The target was a Bacillota protein containing a translation elongation factor EFTu/EF1A C-terminal domain: MYPDIKARIKLNESRKGPVYSGYRPAHKIKNNYLTTGQHQYIGTDKLMPGEETLGTITFISPEHYPQTLTVGQRIEFSEGRTIVGEALVIDIYNELLKKNSSNQAKN

The starting design was an 86-residue minibinder: MSEREREEEARRAARRFFRVARAELRRLYPDDPELRRFILGQLAEVYAAGGIDPSEEEDIRYYVQVFGRDQALVYRREQRERRRRQ

This is the structural model for those sequences.
């Protein structure tokens, strides 16, 4: 199974306790649309409150939100209604999720 | 905290989580017990792997709403694929 994106993942300092690889919070993939995704951290198994690390995220149903992501985008993630962190998109492996930048760049 | 105390706390947390999750799935999908069973099975796998642990009941309900919708999409796609092959 290939991950969908590579990201720099930051856990809010206000969260009580660390999260571990396999963590599967909800992600705000676009306005008014949350979807679950699974984190895998690179070089470590856990992420402490207030820390950030490189990792990958695999979304559960990417065919339902194609062309929503760009490199440099920030994606909030939550436990229920509580926002607990943010992922900065570094690379998009799943081409389905890439915004079509040629459409936006065209005059 | 002793290992026994941690195990007891974990059991209580799991019972609370799944009590709230089952109730929410019955509310969301009242006429589809097979779908509720599928979603609950997937949720149990995620929970057992330590993949989510919301503390507030409202956070549990909201997570189940999002997770359940995602899993319902997966379930319906798999059902369509089975019918196509037959």
């Amino acid at each position: 199974m290939y991950p969908d994106i590579k990201a720099r993942i930051k856990l809010n300092e206000s969260r009580k306790g660390p999260v571990y690889s396999g963590y599967r919070p909800a992600h705000k993939i676009k306005n008014n649309y949350l979807t679950t995704g699974q984190h895998q951290y690179i070089g470590t198994d856990k992420l402490m409150p207030g820390e950030e690390t490189l990792g990958t995220i695999t979304f559960i149903s990417p065919e339902h939100y194609p062309q929503t992501l760009t490199v440099g985008q920030r994606i909030e993630f939550s436990e229920g209604r509580t926002i607990v962190g943010e992922a900065l998109v570094i690379d998009i492996y799943n081409e389905l999720l890439k915004k079509n930048s040629s459409n936006q760049a065209k005059n | 905290m002793s290992e026994r105390e941690r195990e007891e706390e974990a059991r209580r947390a799991a019972r609370r989580f799944f009590r709230v999750a089952r109730a929410e799935l019955r509310r969301l999908y009242p006429d589809d017990p097979e779908l509720r069973r599928f979603i609950l099975g997937q949720l149990a796998e995620v929970y057992a792997a330590g993949g989510i642990d919301p503390s507030e009941e409202e956070d549990i309900r909201y997570y189940v709403q999002v997770f359940g919708r995602d899993q319902a999409l997966v379930y319906r796609r798999e059902q369509r694929e089975r019918r196509r092959r037959q």

The site centred on target strand residues Tyr33 to Thr36, flanked by the Arg24 loop, the Glu79 to Thr82 segment and a patch from Ile60 to His64. The binder laid its third helix across this surface, while its second helix and the following loop reached target Arg24 and Glu79. No design was made or assayed; all structures and outcomes were computed.

The first variant, G51E/D59S/R69L, changed residues that hydrogen-bonded to the target backbone at Arg24, Arg81 and Leu34, respectively. Predicted engagement fell far below that of the starting baseline. No reliable pose emerged, perhaps because serine was too short, and leucine chemically unable, to keep the original side-chain bonds.

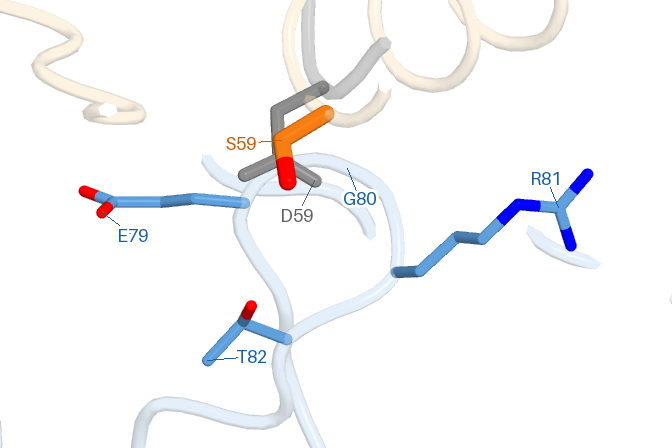
D59S beside target Glu79 to Thr82, with the old side chain gray, the new one orange and target residues blue. Here and below, any dashes link polar atoms that lie close in one sampled model; a bond that most other predictions lack is treated as absent in the text.

V46Q/D70N/L73S altered a valine against target Arg24, an aspartate bonded to Thr35 and Thr36, and a leucine against His64. With these edits, the design became a far weaker binder in prediction. Its placement was uncertain; the threonine hydroxyls may have preferred a charged acceptor, though hydrophobic packing was also at stake.

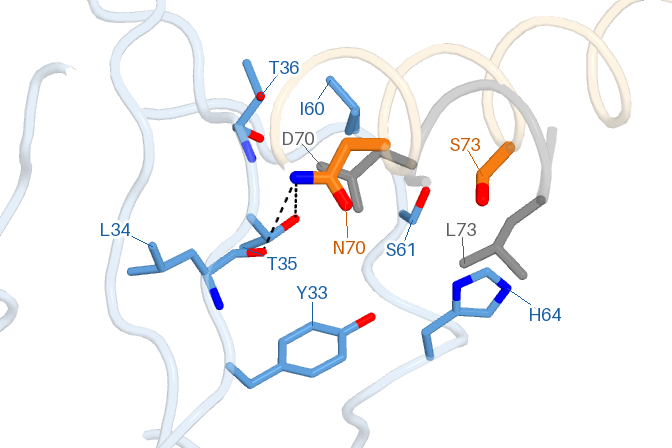
D70N and L73S near target Thr35, Thr36 and His64.

D59Y/Y62E/Q71W replaced an aspartate bonded to target Arg81 and Thr82, a tyrosine lying on Leu34, Gly80 and Arg81, and a glutamine touching Ile60. Predicted affinity went down. Binder Glu62 gained a salt bridge to target Arg81 but left Leu34, while binder Tyr59 only rested against that arginine. The tryptophan still met target Ile60. The new charge pair apparently could not offset the losses, which included the backbone bond to target Arg24.

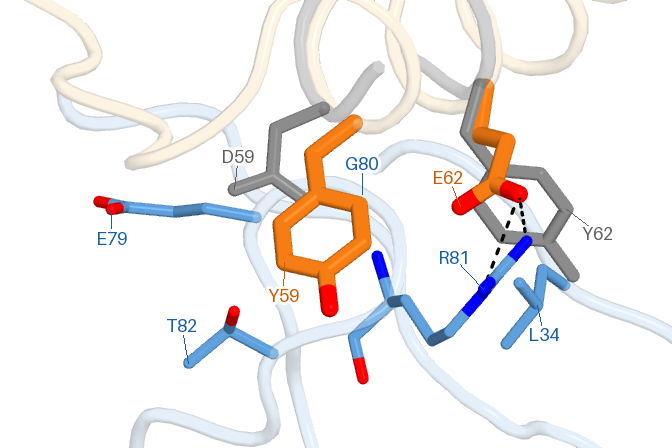
D59Y and Y62E near target Leu34, Arg81 and Thr82.

V46M/D70P/L73F revisited the positions facing target Arg24, the threonine pair and His64. Modelled engagement was greatly reduced, with no dependable pose. Proline could not reproduce the aspartate's hydrogen bonds and may also have distorted the helix.

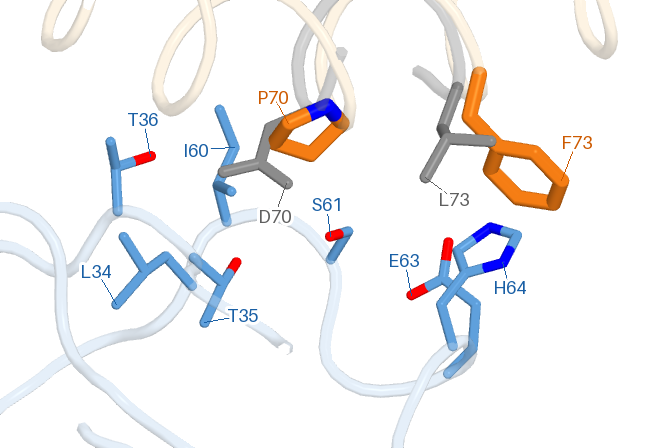
D70P and L73F overlaid on the baseline pose, near target Thr35, Thr36 and His64.

Y62E/Y63F/R77E changed the tyrosine on target Leu34, the tyrosine bonded to the Arg24 backbone, and the arginine paired with Glu63. Once edited, the design was expected to bind far more weakly. The complex was unresolved, but removing a bonding hydroxyl and placing an acid opposite an acid were plausible costs.

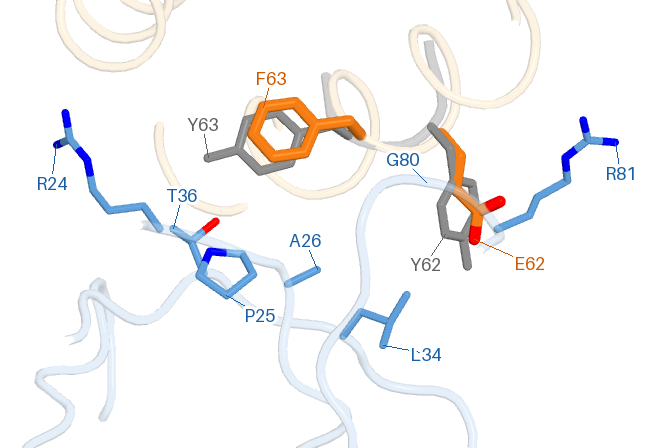
Y63F and Y62E near target Arg24, Leu34 and Arg81.

I52F/D59A/L73Y edited residues that met target Glu79, the Glu79 to Thr82 segment and His64, respectively. Computed affinity dropped. Binder Phe52 kept its partner, Tyr73 added a hydrogen bond to target Glu63, and bonding around target Arg24 rearranged. Binder Ala59 only grazed target Gly80, suggesting that losing the aspartate outweighed the gains.

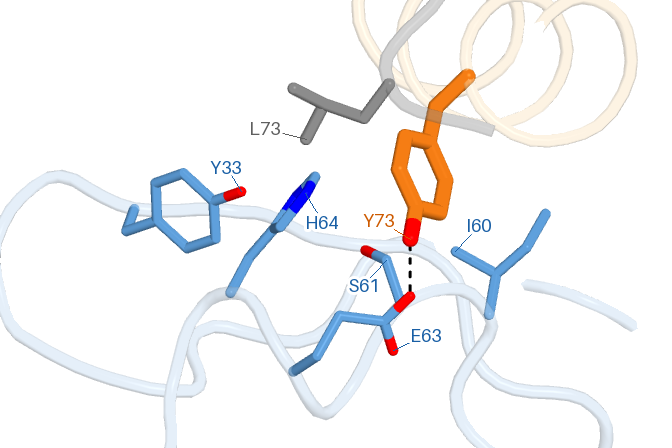
L73Y beside target Ser61, Glu63 and His64.

D59A/F67K/R77T removed that same aspartate, a ring against target Thr36 and the salt bridge to Glu63. Predicted engagement was far below the baseline. No credible pose remained to show which loss mattered most.

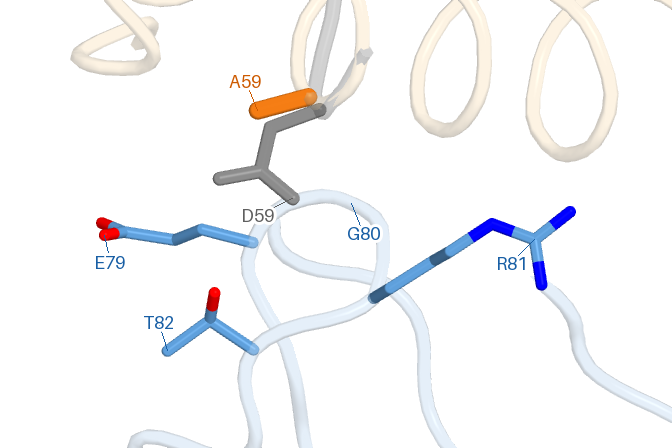
D59A overlaid on the baseline pose, beside target Glu79 to Thr82.

Y63W/V66Q/L73S replaced the tyrosine bonded to target Arg24, a valine on Leu34 and Thr35, and the leucine on His64. The design became a much weaker predicted binder, without a settled placement. Tryptophan may have fitted poorly, and the polar substitutions probably sacrificed packing.

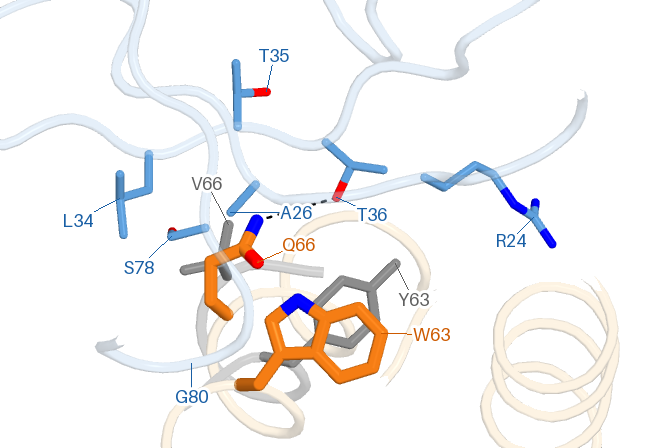
Y63W and V66Q near target Arg24, Leu34 and Thr35.

A21S/G51L/R77K changed an alanine with no steady target contact, the glycine whose backbone bonded to target Arg24, and the arginine paired with Glu63. Predicted affinity rose sharply, and all three edits entered the baseline. Binder Leu51 kept the backbone bond while packing against target Gly22 and Tyr23. Binder Asp53 and Asp59 gained hydrogen bonds to target Glu79 and Thr82, respectively. The serine stayed unengaged and the lysine only brushed its partner, so leucine was the likeliest contributor, although no variant isolated it.

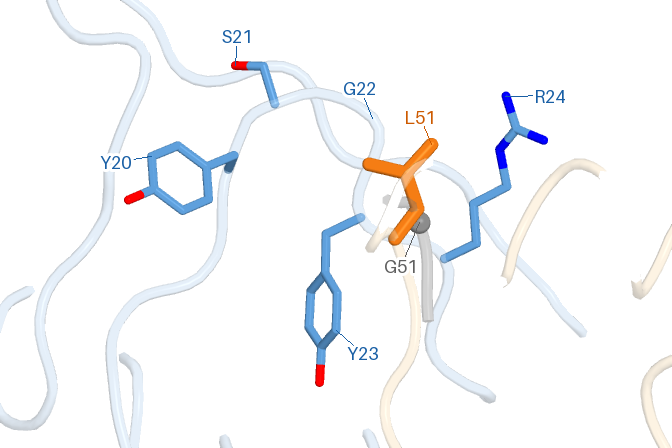
G51L beside target Tyr20 to Arg24.

I52V/Y62T/R69K shortened the isoleucine on target Glu79, the tyrosine on Leu34, and the arginine that lay against Tyr33 and bonded to Leu34. Modelled engagement fell steeply from the new baseline. Valine scarcely reached target Glu79, threonine lost Leu34, and lysine kept the bond but lost Tyr33. Side-chain reach seemed to matter even where the chemistry was similar.

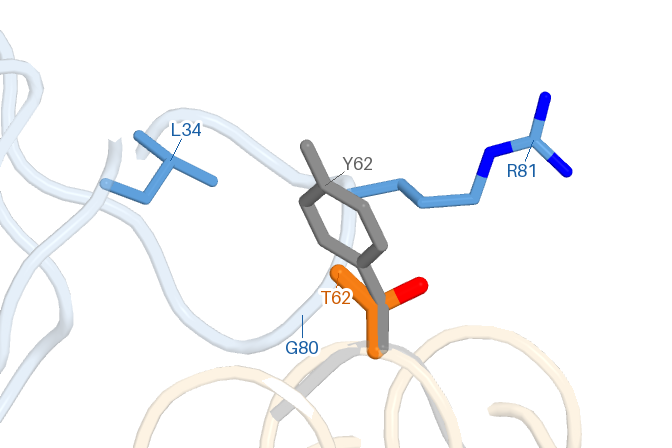
Y62T near target Leu34, Gly80 and Arg81.

I52Q/E58Y/Y63I changed that isoleucine, a glutamate salt-bridged to target Arg81, and the tyrosine bonded to Arg24. With these in place, predicted binding became far weaker. The pose shifted: glutamine met target Arg15, the new tyrosine lay on Arg81, and isoleucine sat by Glu79 and Gly80. Binder positions 51 and 63 both lost their bonds to the target Arg24 backbone, which probably loosened that edge.

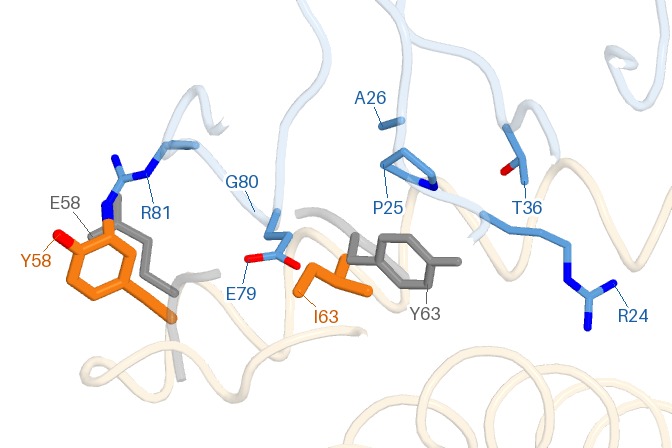
Y63I and E58Y near target Arg24, Glu79 and Arg81.

E58S/L73H/E81R replaced the glutamate paired with target Arg81, the leucine on His64, and a glutamate with no steady partner. Predicted affinity went up, and these edits were carried forward. Binder His73 touched target Ser61 as well as His64, while the new serine and arginine made no lasting contact. A polar ring may have suited this polar patch, though the edits' contributions could not be separated.

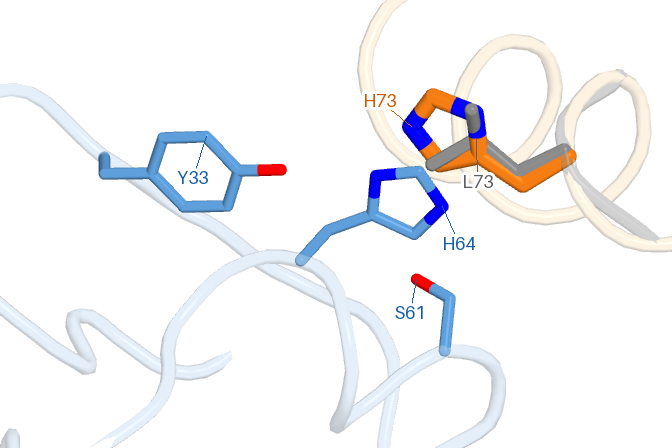
L73H near target Tyr33, Ser61 and His64.

L51Q/Y62L/H73L altered the leucine on target Gly22 and Tyr23, the tyrosine on Leu34, and the histidine on Ser61 and His64. Computed engagement was greatly reduced. Glutamine found bonds to target Arg15 and Tyr20 but lost Gly22 and the Arg24 bond. Binder Leu62 kept its partners, while Leu73 lost target Ser61. Packing on target Glu79 also disappeared, suggesting a poorly seated binder loop.

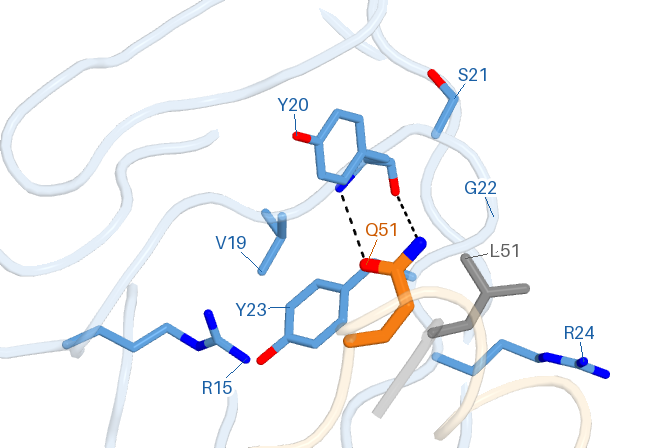
L51Q near target Arg15, Tyr20, Tyr23 and Arg24.

L51R/Y62M/D70L changed the same leucine and tyrosine, plus the aspartate bonded to target Thr35, Thr36 and now Ser61. The design became a far weaker binder in the model and could not be placed reliably. Leucine at binder position 70 would likely have left those hydroxyls unsatisfied.

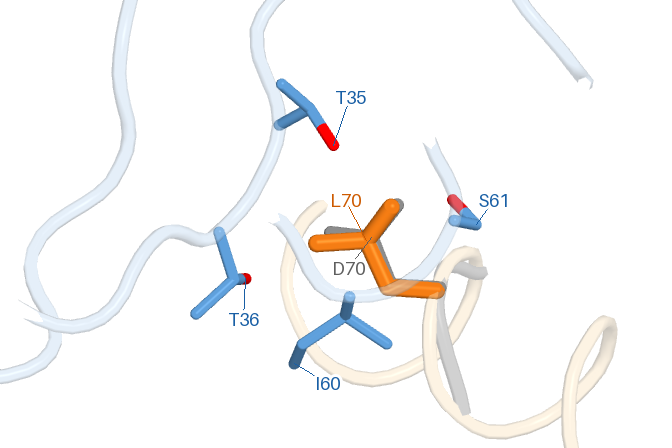
D70L overlaid on the baseline pose, near target Thr35, Thr36 and Ser61.

I52R/Y63F/D70N edited the contacts with target Glu79, the Arg24 backbone and that hydroxyl cluster. Predicted affinity dropped sharply, leaving no trustworthy pose. Phenylalanine and asparagine roughly preserved shape, so their altered hydrogen bonding may have mattered, as may the arginine in the loop.

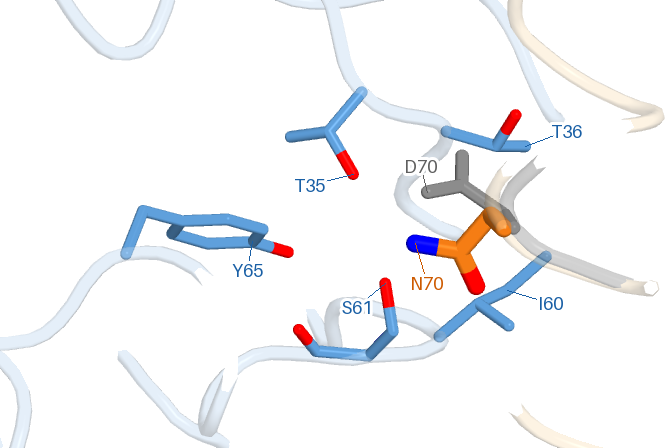
D70N overlaid on the baseline pose, near target Thr35, Thr36 and Ser61.

L51E/I52R/F67H replaced hydrophobic residues resting on target Gly22 and Tyr23, on Glu79, and on Thr36 and Ile60. Modelled engagement fell far below the baseline. Histidine gained a bond to target Thr36, but glutamate made no steady contact and arginine hardly reached Glu79. Charged side chains seemed a poor substitute for the loop's packing.

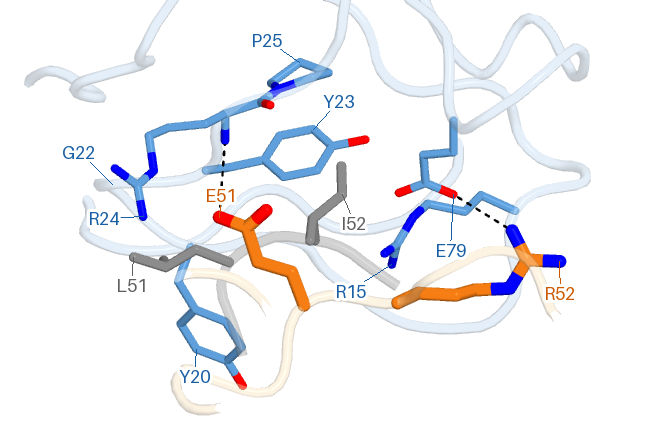
L51E and I52R near target Tyr23, Arg24 and Glu79.

R69L/Q71W/K77D changed the arginine on target Tyr33 and Leu34, a glutamine grazing Ile60, and the lysine, by now salt-bridged to Glu63. Once these were introduced, expected binding became far weaker. Tryptophan packed against target Ile60, but leucine disengaged and aspartate sat close to Glu63. The pose moved and the binder loop lost contacts, plausibly through charge repulsion and the missing arginine anchor.

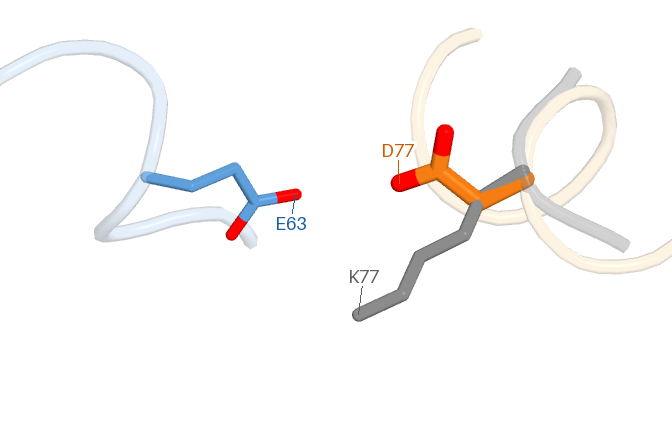
K77D beside target Glu63.

The best design carried A21S/G51L/E58S/L73H/R77K/E81R and was predicted, with a confident interface, to bind far better than the start: MSEREREEEARRAARRFFRVSRAELRRLYPDDPELRRFILGQLAEVYAAGLIDPSEESDIRYYVQVFGRDQAHVYRKEQRRRRRRQ

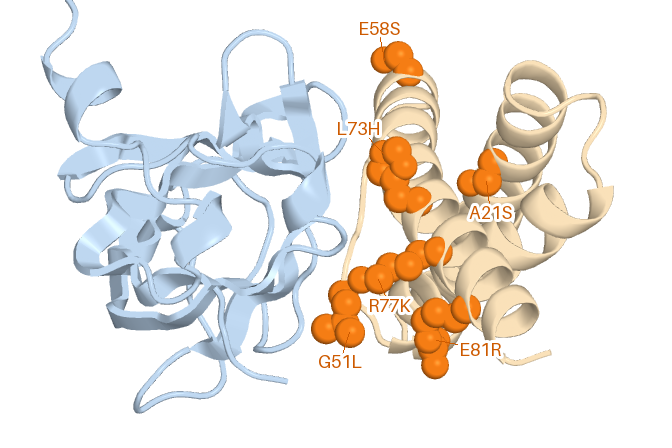
The final complex, with the target pale blue, the binder pale orange and side chains differing from the start as orange spheres.

Although edits always came in groups, the predictions favored a hydrophobic binder loop beside a helix with polar anchors. In the loop, that meant Leu51 against target Gly22 and Tyr23, its backbone bonded to Arg24, and binder Ile52 against target Glu79. Along the helix, binder Asp59 and Asp70 supplied carboxylates to the target's Thr82 and Thr35/Thr36 regions, while binder Tyr63 and Arg69 bonded to the target backbone at Arg24 and Leu34. Binder Tyr62, Val66 and Phe67 covered the central strand. The favored combination also put histidine at binder position 73, by target Ser61 and His64, and a positive residue at 77, opposite target Glu63. The predictions disfavored variants that replaced either aspartate or either tyrosine, made positions 51 or 52 polar or charged, or faced target Glu63 with an acid, even when new contacts appeared elsewhere.